# Fitting a helical minibinder to a DUF2993 protein

The target is a bacterial protein containing a DUF2993 domain. Its site is a largely hydrophobic surface formed by helices near the N-terminus, neighboring strands and several loops.

Target sequence: MGANSPDLGNQALSKVVEIGITSQLDVVEEIDVDLRTNPGNLVRGKVDSIEISGKGLVVKQDLRMETIQINTNQVSIDPLSALFGNIELTHPTDAEARIVLTETDINRAFSSDYMYGKLHGLKMDVDGQPVTIDIQEANLALPGENKFAIAATFLMRESNEVKKMSATAIPLIHDDGNQISLEILAAEGEGLTLKLVMVIFEQLTALLDLRNFNIPGVSLKLRQLEAQAGRLVIHANSQIEKMPSM

The 70-residue binder meets this site with two helices.

Starting sequence: SIEKIIKGKIKMNEVLSDVVEEILDDDDDDEEKKLYAYMITVLATLFFNFFVYIFNVDDDDDEKKKKKKQ

This is the structural model for those sequences.
């Protein structure tokens, strides 16, 4: 077995990646992991690539992705350090991700426990007056042409008034891939201010804020957002310079 | 959740035990095979921990983890 069975290493590592991912998921409709290496590279601490394909992945009960595809370049650790129990990357690992969210997936997330705290008790200062907002209902539509269309019902707690709004916006990648900003094309609603519209949209797009997943040694950047009819396609890049401490 | 991570670690260890046993054979004291099995174990543990960490979307111990809206 000097030229060991490369299928064993690929199969074991691919299965472990799959187990790690699915351990964090409530539902997995499909998952496929294709990790490629060979015995020569592996004893030198090298994995040539990892490809992950998933469909219907659900976290936290209600946060669903229609599809996800992740691809990496070579992962390389120092094998001498590994023999002494130390895991050190010899060069950064680059990864790219493509995520698809359907309109249904996004609206399901708005009703989730995860989003509840982001949509209730929103505090802001409007013209020198404190305002507290509860977003009671929200619906996001993806009409195509890279647009978000939203309709929301919100309670202004101080006046006990319930108001409605609708707005159309174009999502823009801001801050070198760290944030989403919105260009408002149209907005309607009684008592509507630009600040209120922006706060509501910001909370509704919090799912796309990759800074929530920043980890020491790992950077995440949004490369592209495509708001297609009925679905949102997200492209992100990552560079892993050192493994996160566990 | 902690329970899911523990179950995943158990499954990972079962996979690793089976593969290591298959690689090493009862009569095989090949140093190259020993290094291969060790590196599989190291990289498997690394990848498990990494992907568990990355797919942990936000905090699961939110005050509302009872999921009353479900």
């Amino acid at each position: 077995m000097g030229a060991n069975s490369p299928d064993l290493g690929n199969q074991a590592l691919s299965k472990v990646v799959e187990i790690g991912i699915t351990s964090q998921l409530d539902v997995v409709e499909e998952i496929d992991v294709d990790l490629r290496t060979n015995p020569g590279n592996l004893v030198r601490g090298k994995v040539d690539s990892i490809e992950i394909s998933g469909k219907g992945l659900v976290v936290k009960q209600d946060l669903r992705m229609e599809t996800i595809q992740i691809n990496t370049n070579q992962v390389s650790i120092d094998p001498l350090s590994a023999l002494f129990g130390n895991i050190e990357l010899t060069h950064p690992t680059d990864a790219e991700a493509r995520i698809v969210l359907t309109e249904t997936d996004i609206n399901r997330a708005f009703s989730s426990d995860y989003m509840y705290g982001k949509l209730h008790g929103l505090k802001m200062d409007v013209d020198g007056q404190p305002v507290t907002i509860d977003i009671q209902e929200a619906n996001l539509a993806l009409p195509g042409e890279n647009k978000f269309a939203i309709a929301a019902t919100f309670l202004m707690r101080e006046s006990n008034e319930v108001k409605k709004m609708s707005a159309t916006a174009i999502p823009l990648i801001h801050d070198d891939g760290n944030q989403i900003s919105l260009e408002i094309l149209a907005a309607e609603g009684e008592g509507l201010t630009l600040k209120l519209v922006m706060v509501i949209f910001e909370q509704l797009t919090a799912l796309l804020d990759l800074r929530n997943f920043n980890i020491p040694g790992v950077s995440l950047k949004l490369r592209q957002l495509e708001a297609q009819a009925g679905r949102l396609v997200i492209h992100a890049n990552s560079q892993i310079e050192k493994m996160p401490s566990m | 959740s902690i329970e899911k991570i523990i179950k995943g670690k158990i499954k990972m260890n079962e996979v690793l035990s089976d593969v290591v046993e298959e690689i090493l054979d009862d009569d095989d004291d090949d140093e190259e095979k020993k290094l291969y099995a060790y590196m599989i174990t190291v990289l498997a543990t690394l990848f498990f921990n990494f992907f568990v960490y990355i797919f942990n979307v936000d905090d699961d111990d939110d005050e509302k983890k009872k999921k009353k809206k479900q």

All structures and outcomes here are computed predictions, and none has been checked by experiment. Each trial alters the baseline, meaning the best design so far. Target residues are marked as such, and all others belong to the binder.

## The helices and the trailing loop

Problem 1. What happens when I5S in helix 1 is combined with M39I in helix 2?

Solution. The predicted loss is large. I5 only grazes target Q24, whereas M39 rests against target L42, V43, I77 and P79. The variant cannot be placed reliably, so its contacts are unknown. Branched isoleucine may fit poorly where flexible methionine lies, but serine could also destabilize helix 1.

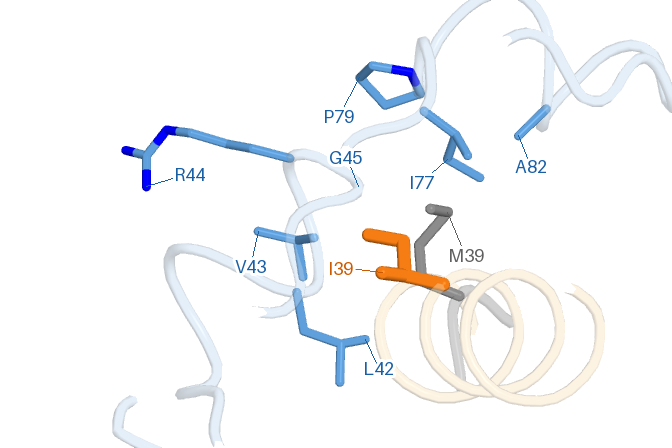
M39I, overlaid on the baseline pose near target L42, V43, I77 and P79, with the old side chain gray, the new one orange and target residues blue. Dashes in these pictures mark polar contacts in a single prediction; some don't hold up in repeat predictions, and the text doesn't count them.

Problem 2. How does D59W, in the loop after helix 2, fare?

Solution. It is predicted to be harmful. D59 brushes target K60, and the variant has no dependable binding geometry. Removing a negative charge near that lysine may matter.

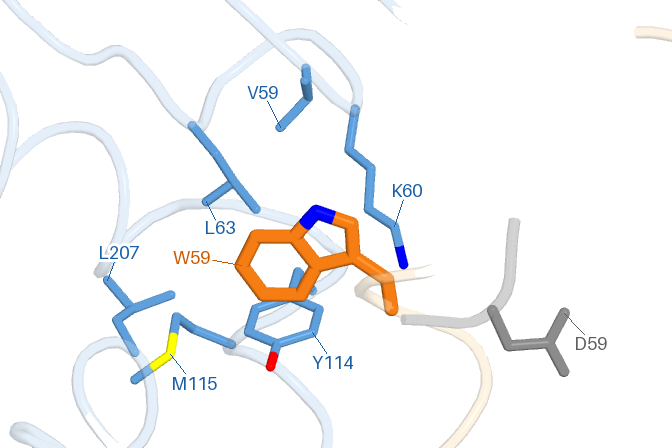
D59W, overlaid on the baseline pose near target V59 and K60.

Problem 3. What does D59T do at the same position?

Solution. The predicted effect is strongly negative, again without a trustworthy pose. Both threonine and tryptophan remove the charge near target K60, which suggests a role for aspartate's charge or loop geometry. Its faint contact alone does not explain so large a loss.

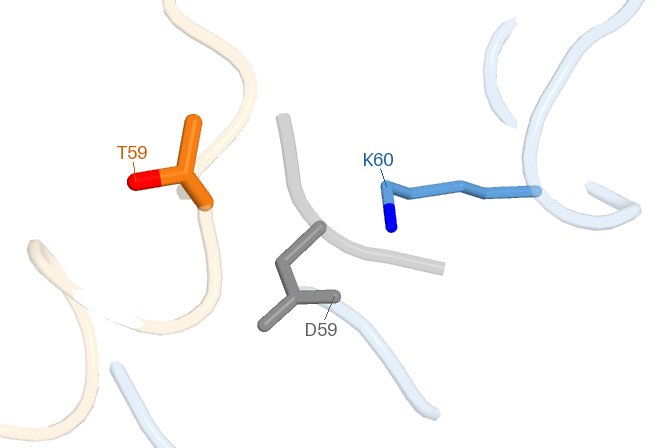
D59T beside target K60.

## Along helix 2

Problem 4. What follows from L46Y, midway along helix 2?

Solution. A large predicted gain follows, and L46Y enters the baseline. Tyrosine lies against target I87 and M243, as leucine does, while Y36 loses target V43 and F55 loses target Q24. The broader ring may cover the same patch more fully, though the contacts do not establish why it helps.

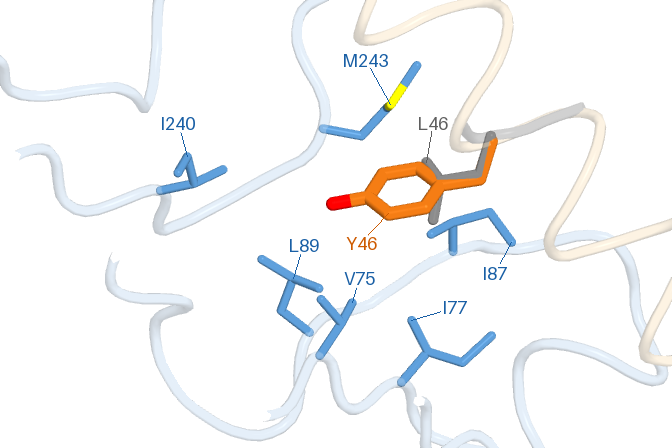
L46Y among target I77, I87, I240 and M243.

Problem 5. How do V42I and N49G act together?

Solution. They are predicted to be harmless but offer no advance, so the baseline stays. V42 packs against target I87, whereas isoleucine only skims target A82 and I87. Glycine gives up a faint contact with target M246, and Y38 loses its hydrogen bond to the target A82 backbone. These interactions appear dispensable here.

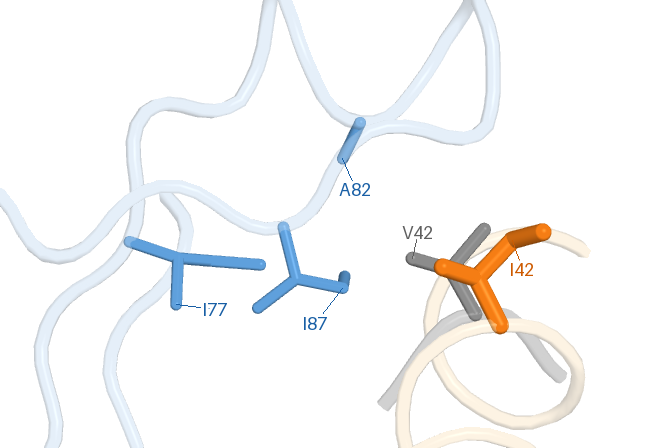
V42I near target I77, A82 and I87.

Problem 6. What comes of I54Y with F55L, at the end of helix 2?

Solution. The predicted effect is about neutral, and neither is kept. Tyrosine retains target I215 and adds target P216, P244 and M246. Leucine retains target I21 and L25 and adds target Q24. Changes elsewhere are mixed, and losses such as I40 leaving target L42 and F47 leaving target V47 may offset the added packing.

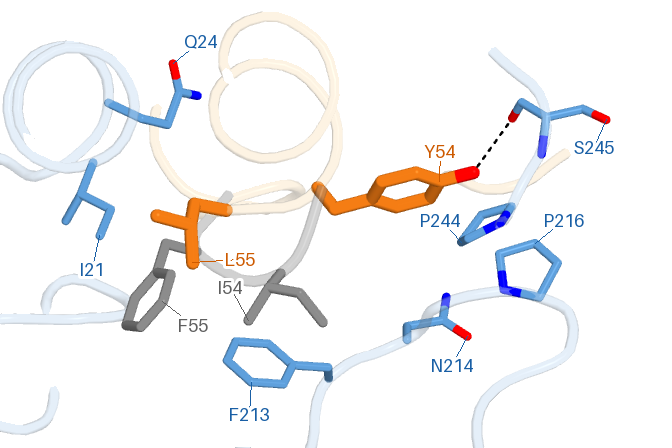
I54Y and F55L near target I21, Q24, P216 and P244.

## The faces of both helices

Problem 7. How does the design respond to I23V in helix 1 plus Y38I in helix 2?

Solution. The pair is computed to be highly unfavorable. Position 23 grazes target L8 either way. Y38 packs against target L83 and hydrogen-bonds to the target A82 backbone, while isoleucine loses the bond and hardly reaches target L83. Since trials 5 and 6 shed that bond harmlessly, lost ring packing seems the likelier cause, although I23V may contribute.

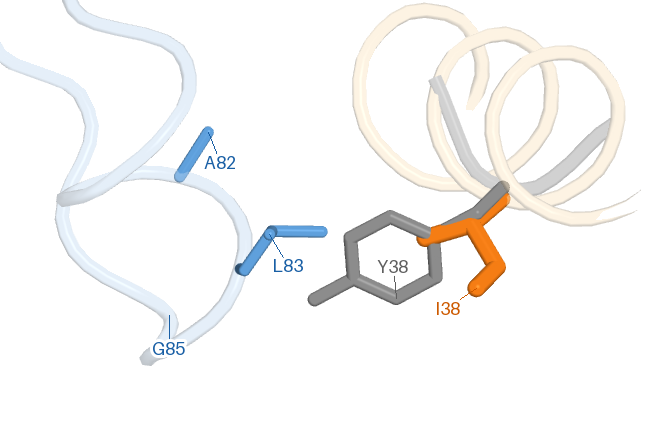
Y38I beside target A82, L83 and G85.

Problem 8. What is the effect of F48S in helix 2?

Solution. It is predicted to impair binding. F48 covers target I19 and G20, while serine makes only glancing contact with target V16. The binder shifts, and K4 trades its salt bridge with target D26 for a hydrogen bond to the target T22 backbone. Glycine leaves a shallow hollow on a helix, which a ring probably fills better than serine.

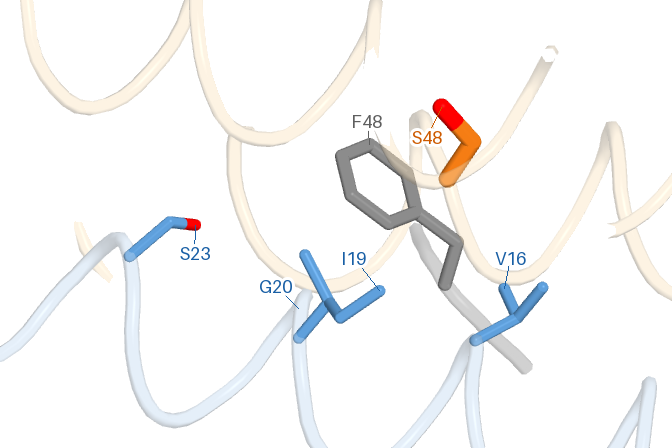
F48S facing target V16, I19, G20 and S23.

Problem 9. Where does M39V, in helix 2, leave the design?

Solution. It brings a large predicted loss. In the baseline, methionine spans target L42 and A82. Valine meets target L42 and V43 instead, and Y38 loses its hydrogen bond. This position seems to need a long, flexible side chain without branching near the backbone, which would also fit trial 1.

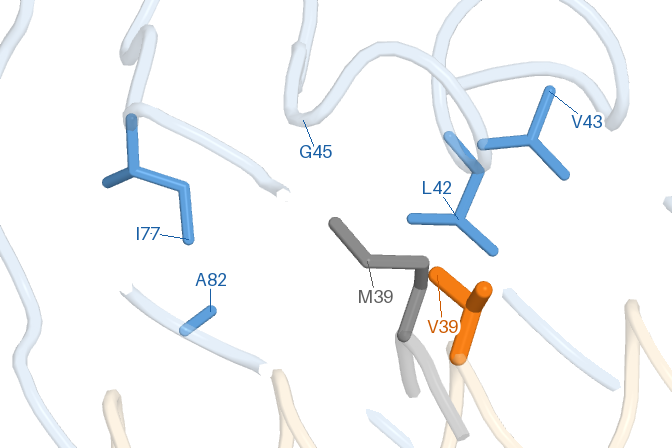
M39V near target L42, V43 and A82.

Problem 10. What results from L43E with F47S, a turn apart on helix 2?

Solution. The predicted effect is negative. Glutamate keeps leucine's partners, target L42 and I77, and adds target L13, but places a charge among nonpolar groups. F47 nestles among target V17, L35, V47, I50 and V75, whereas serine scarcely reaches target V17. Either the buried charge or the vacated pocket could be responsible.

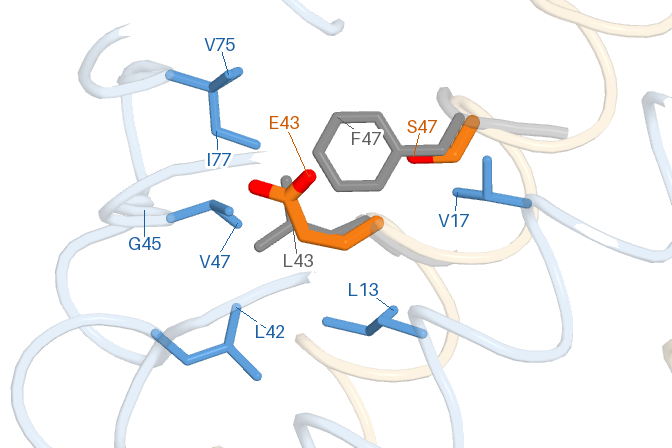
L43E and F47S among target L13, V17, L42, V75 and I77.

Problem 11. How do the neighboring replacements V42N and L43N fare?

Solution. Together they are predicted to be harmful. Position 42 lets go of target I87, and position 43 keeps target L42 but loses target I77. Y38 also loses its hold on target A82 and L83. Although Y46, F47 and F51 gain contacts, polar amides probably suit this oily surface poorly.

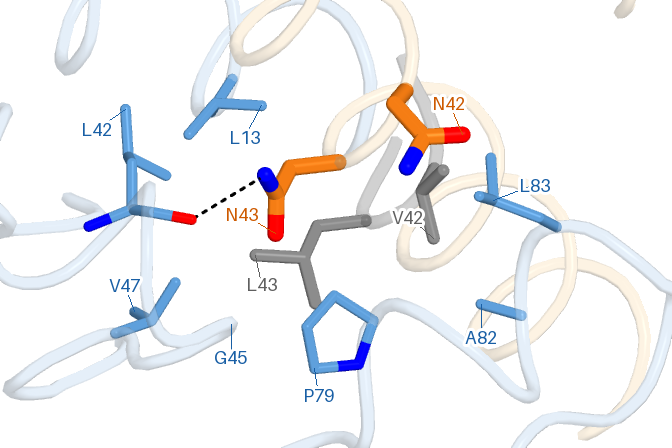
V42N and L43N near target L13, L42, A82 and L83.

Problem 12. What does L16M do in helix 1?

Solution. It is computed to be unfavorable. Methionine packs against target V16, which leucine only brushes. However, Y36 loses its hydrogen bond to the backbone of target G9, and I40 loses contact with that glycine. The longer side chain may improve its own fit at the expense of helix 2.

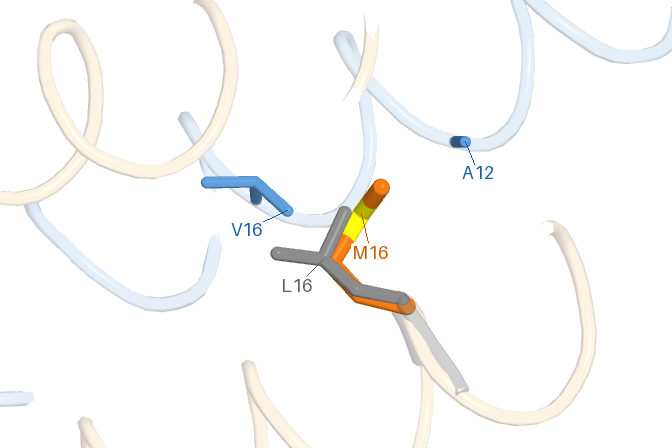
L16M beside target A12 and V16.

Problem 13. How does F48N in helix 2 compare with the baseline?

Solution. The predicted loss is large. The ring's packing against target I19 and G20 dwindles to a light touch on the glycine. The binder shifts, breaking the K4 salt bridge to target D26 and separating F51 from target I52 and V52 from target Q24. New contacts elsewhere apparently cannot compensate. Together with F48S, this suggests that a large nonpolar residue here holds the binder in register.

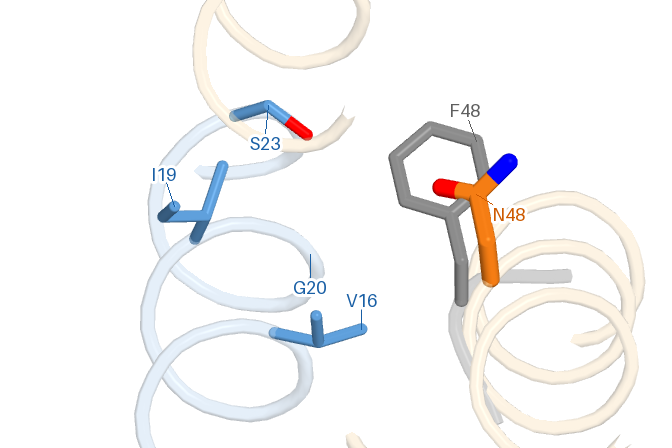
F48N facing target V16, I19, G20 and S23.

Problem 14. What happens with Y53L, late in helix 2?

Solution. It is predicted to be harmless, without a gain, and is not adopted. Leucine keeps tyrosine's contact with target P244 and adds target I215, while F55 swaps target L25 for target Q24. Nonpolar packing seems sufficient here, without a ring or hydroxyl.

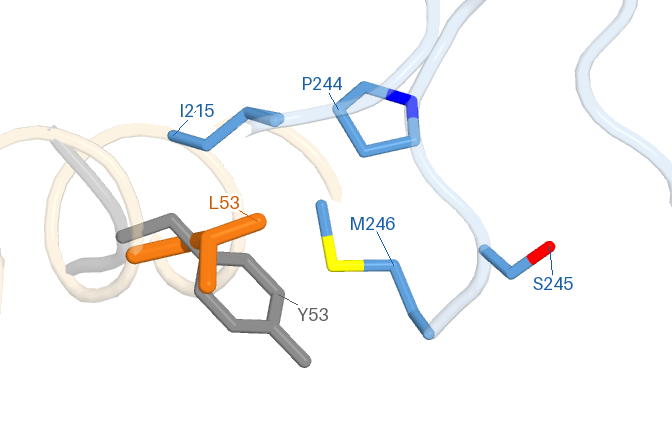
Y53L near target I215, P244 and M246.

Problem 15. What follows from L16R in helix 1?

Solution. It is predicted to impair binding severely. Leucine lightly contacts target V16, while the arginine variant yields no credible placement. A long, charged side chain probably sits badly near this nonpolar surface. Since uncharged methionine also brings a predicted loss, shape may matter too.

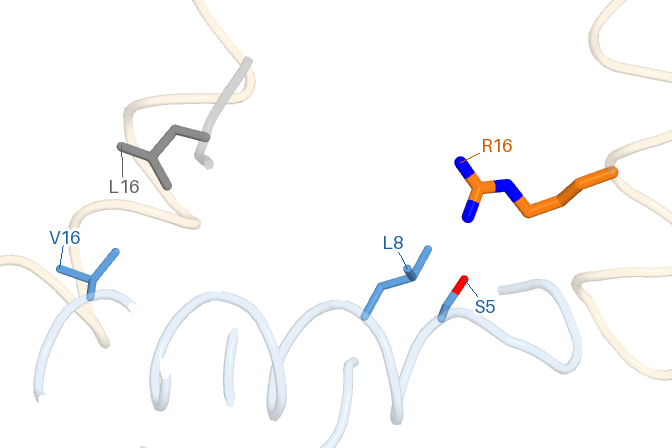
L16R, overlaid on the baseline pose near target S5, L8 and V16.

Problem 16. How do I40L and L43I act together in helix 2?

Solution. The pair is predicted to improve binding, and both join the baseline. L40 keeps target G9 and L42 and adds target L13, while I43 retains target L42 and I77. Elsewhere, L16 settles against target V16, Y36 regains target V43, and M39 trades target L42 for target P79. Y38 loses its bond to target A82. Moving the branch points probably refines the hydrophobic fit, but neither replacement can be credited alone.

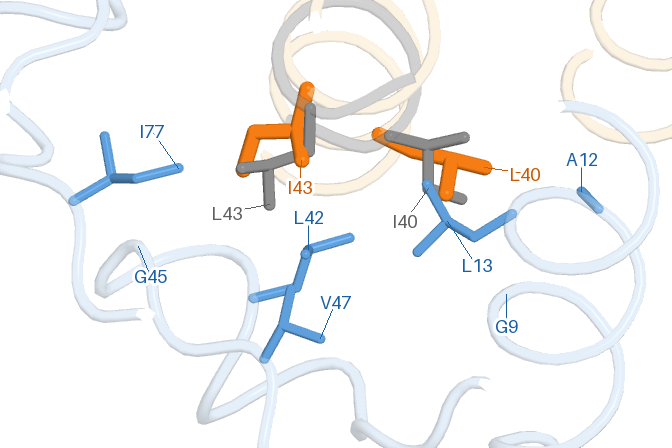
I40L and L43I among target G9, L13, L42 and I77.

## The whole interface

The best design carries I40L, L43I and L46Y. It shows a large predicted gain over the start, and its interface is modelled with confidence.

Final sequence: SIEKIIKGKIKMNEVLSDVVEEILDDDDDDEEKKLYAYMLTVIATYFFNFFVYIFNVDDDDDEKKKKKKQ

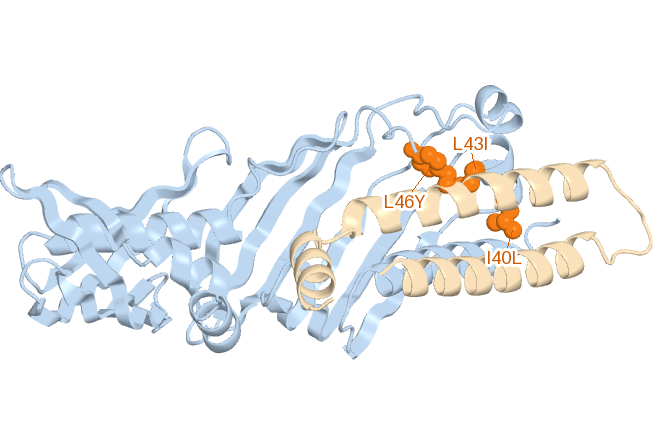
The final complex, with the target pale blue, the binder pale orange and the side chains changed by I40L, L43I and L46Y as orange spheres.

The predictions favor a continuous hydrophobic face on helix 2. It has flexible methionine at 39, leucine at 40 paired with isoleucine at 43, and phenylalanine at 48 over target G20. F47 and F51 reach nonpolar residues around target V17, though neither is tested alone. Tyrosine at 46 gives the clearest predicted gain, and in the final model it also hydrogen-bonds to the target P244 backbone.

Around this face, the predictions favor keeping leucine at 16, aspartate at 59 and, less certainly, tyrosine at 38. Positions 49 and 53 to 55 tolerate the replacements tried. The changes to avoid are small or polar residues in the middle of the hydrophobic face, a short branched side chain at 39, and longer side chains at 16.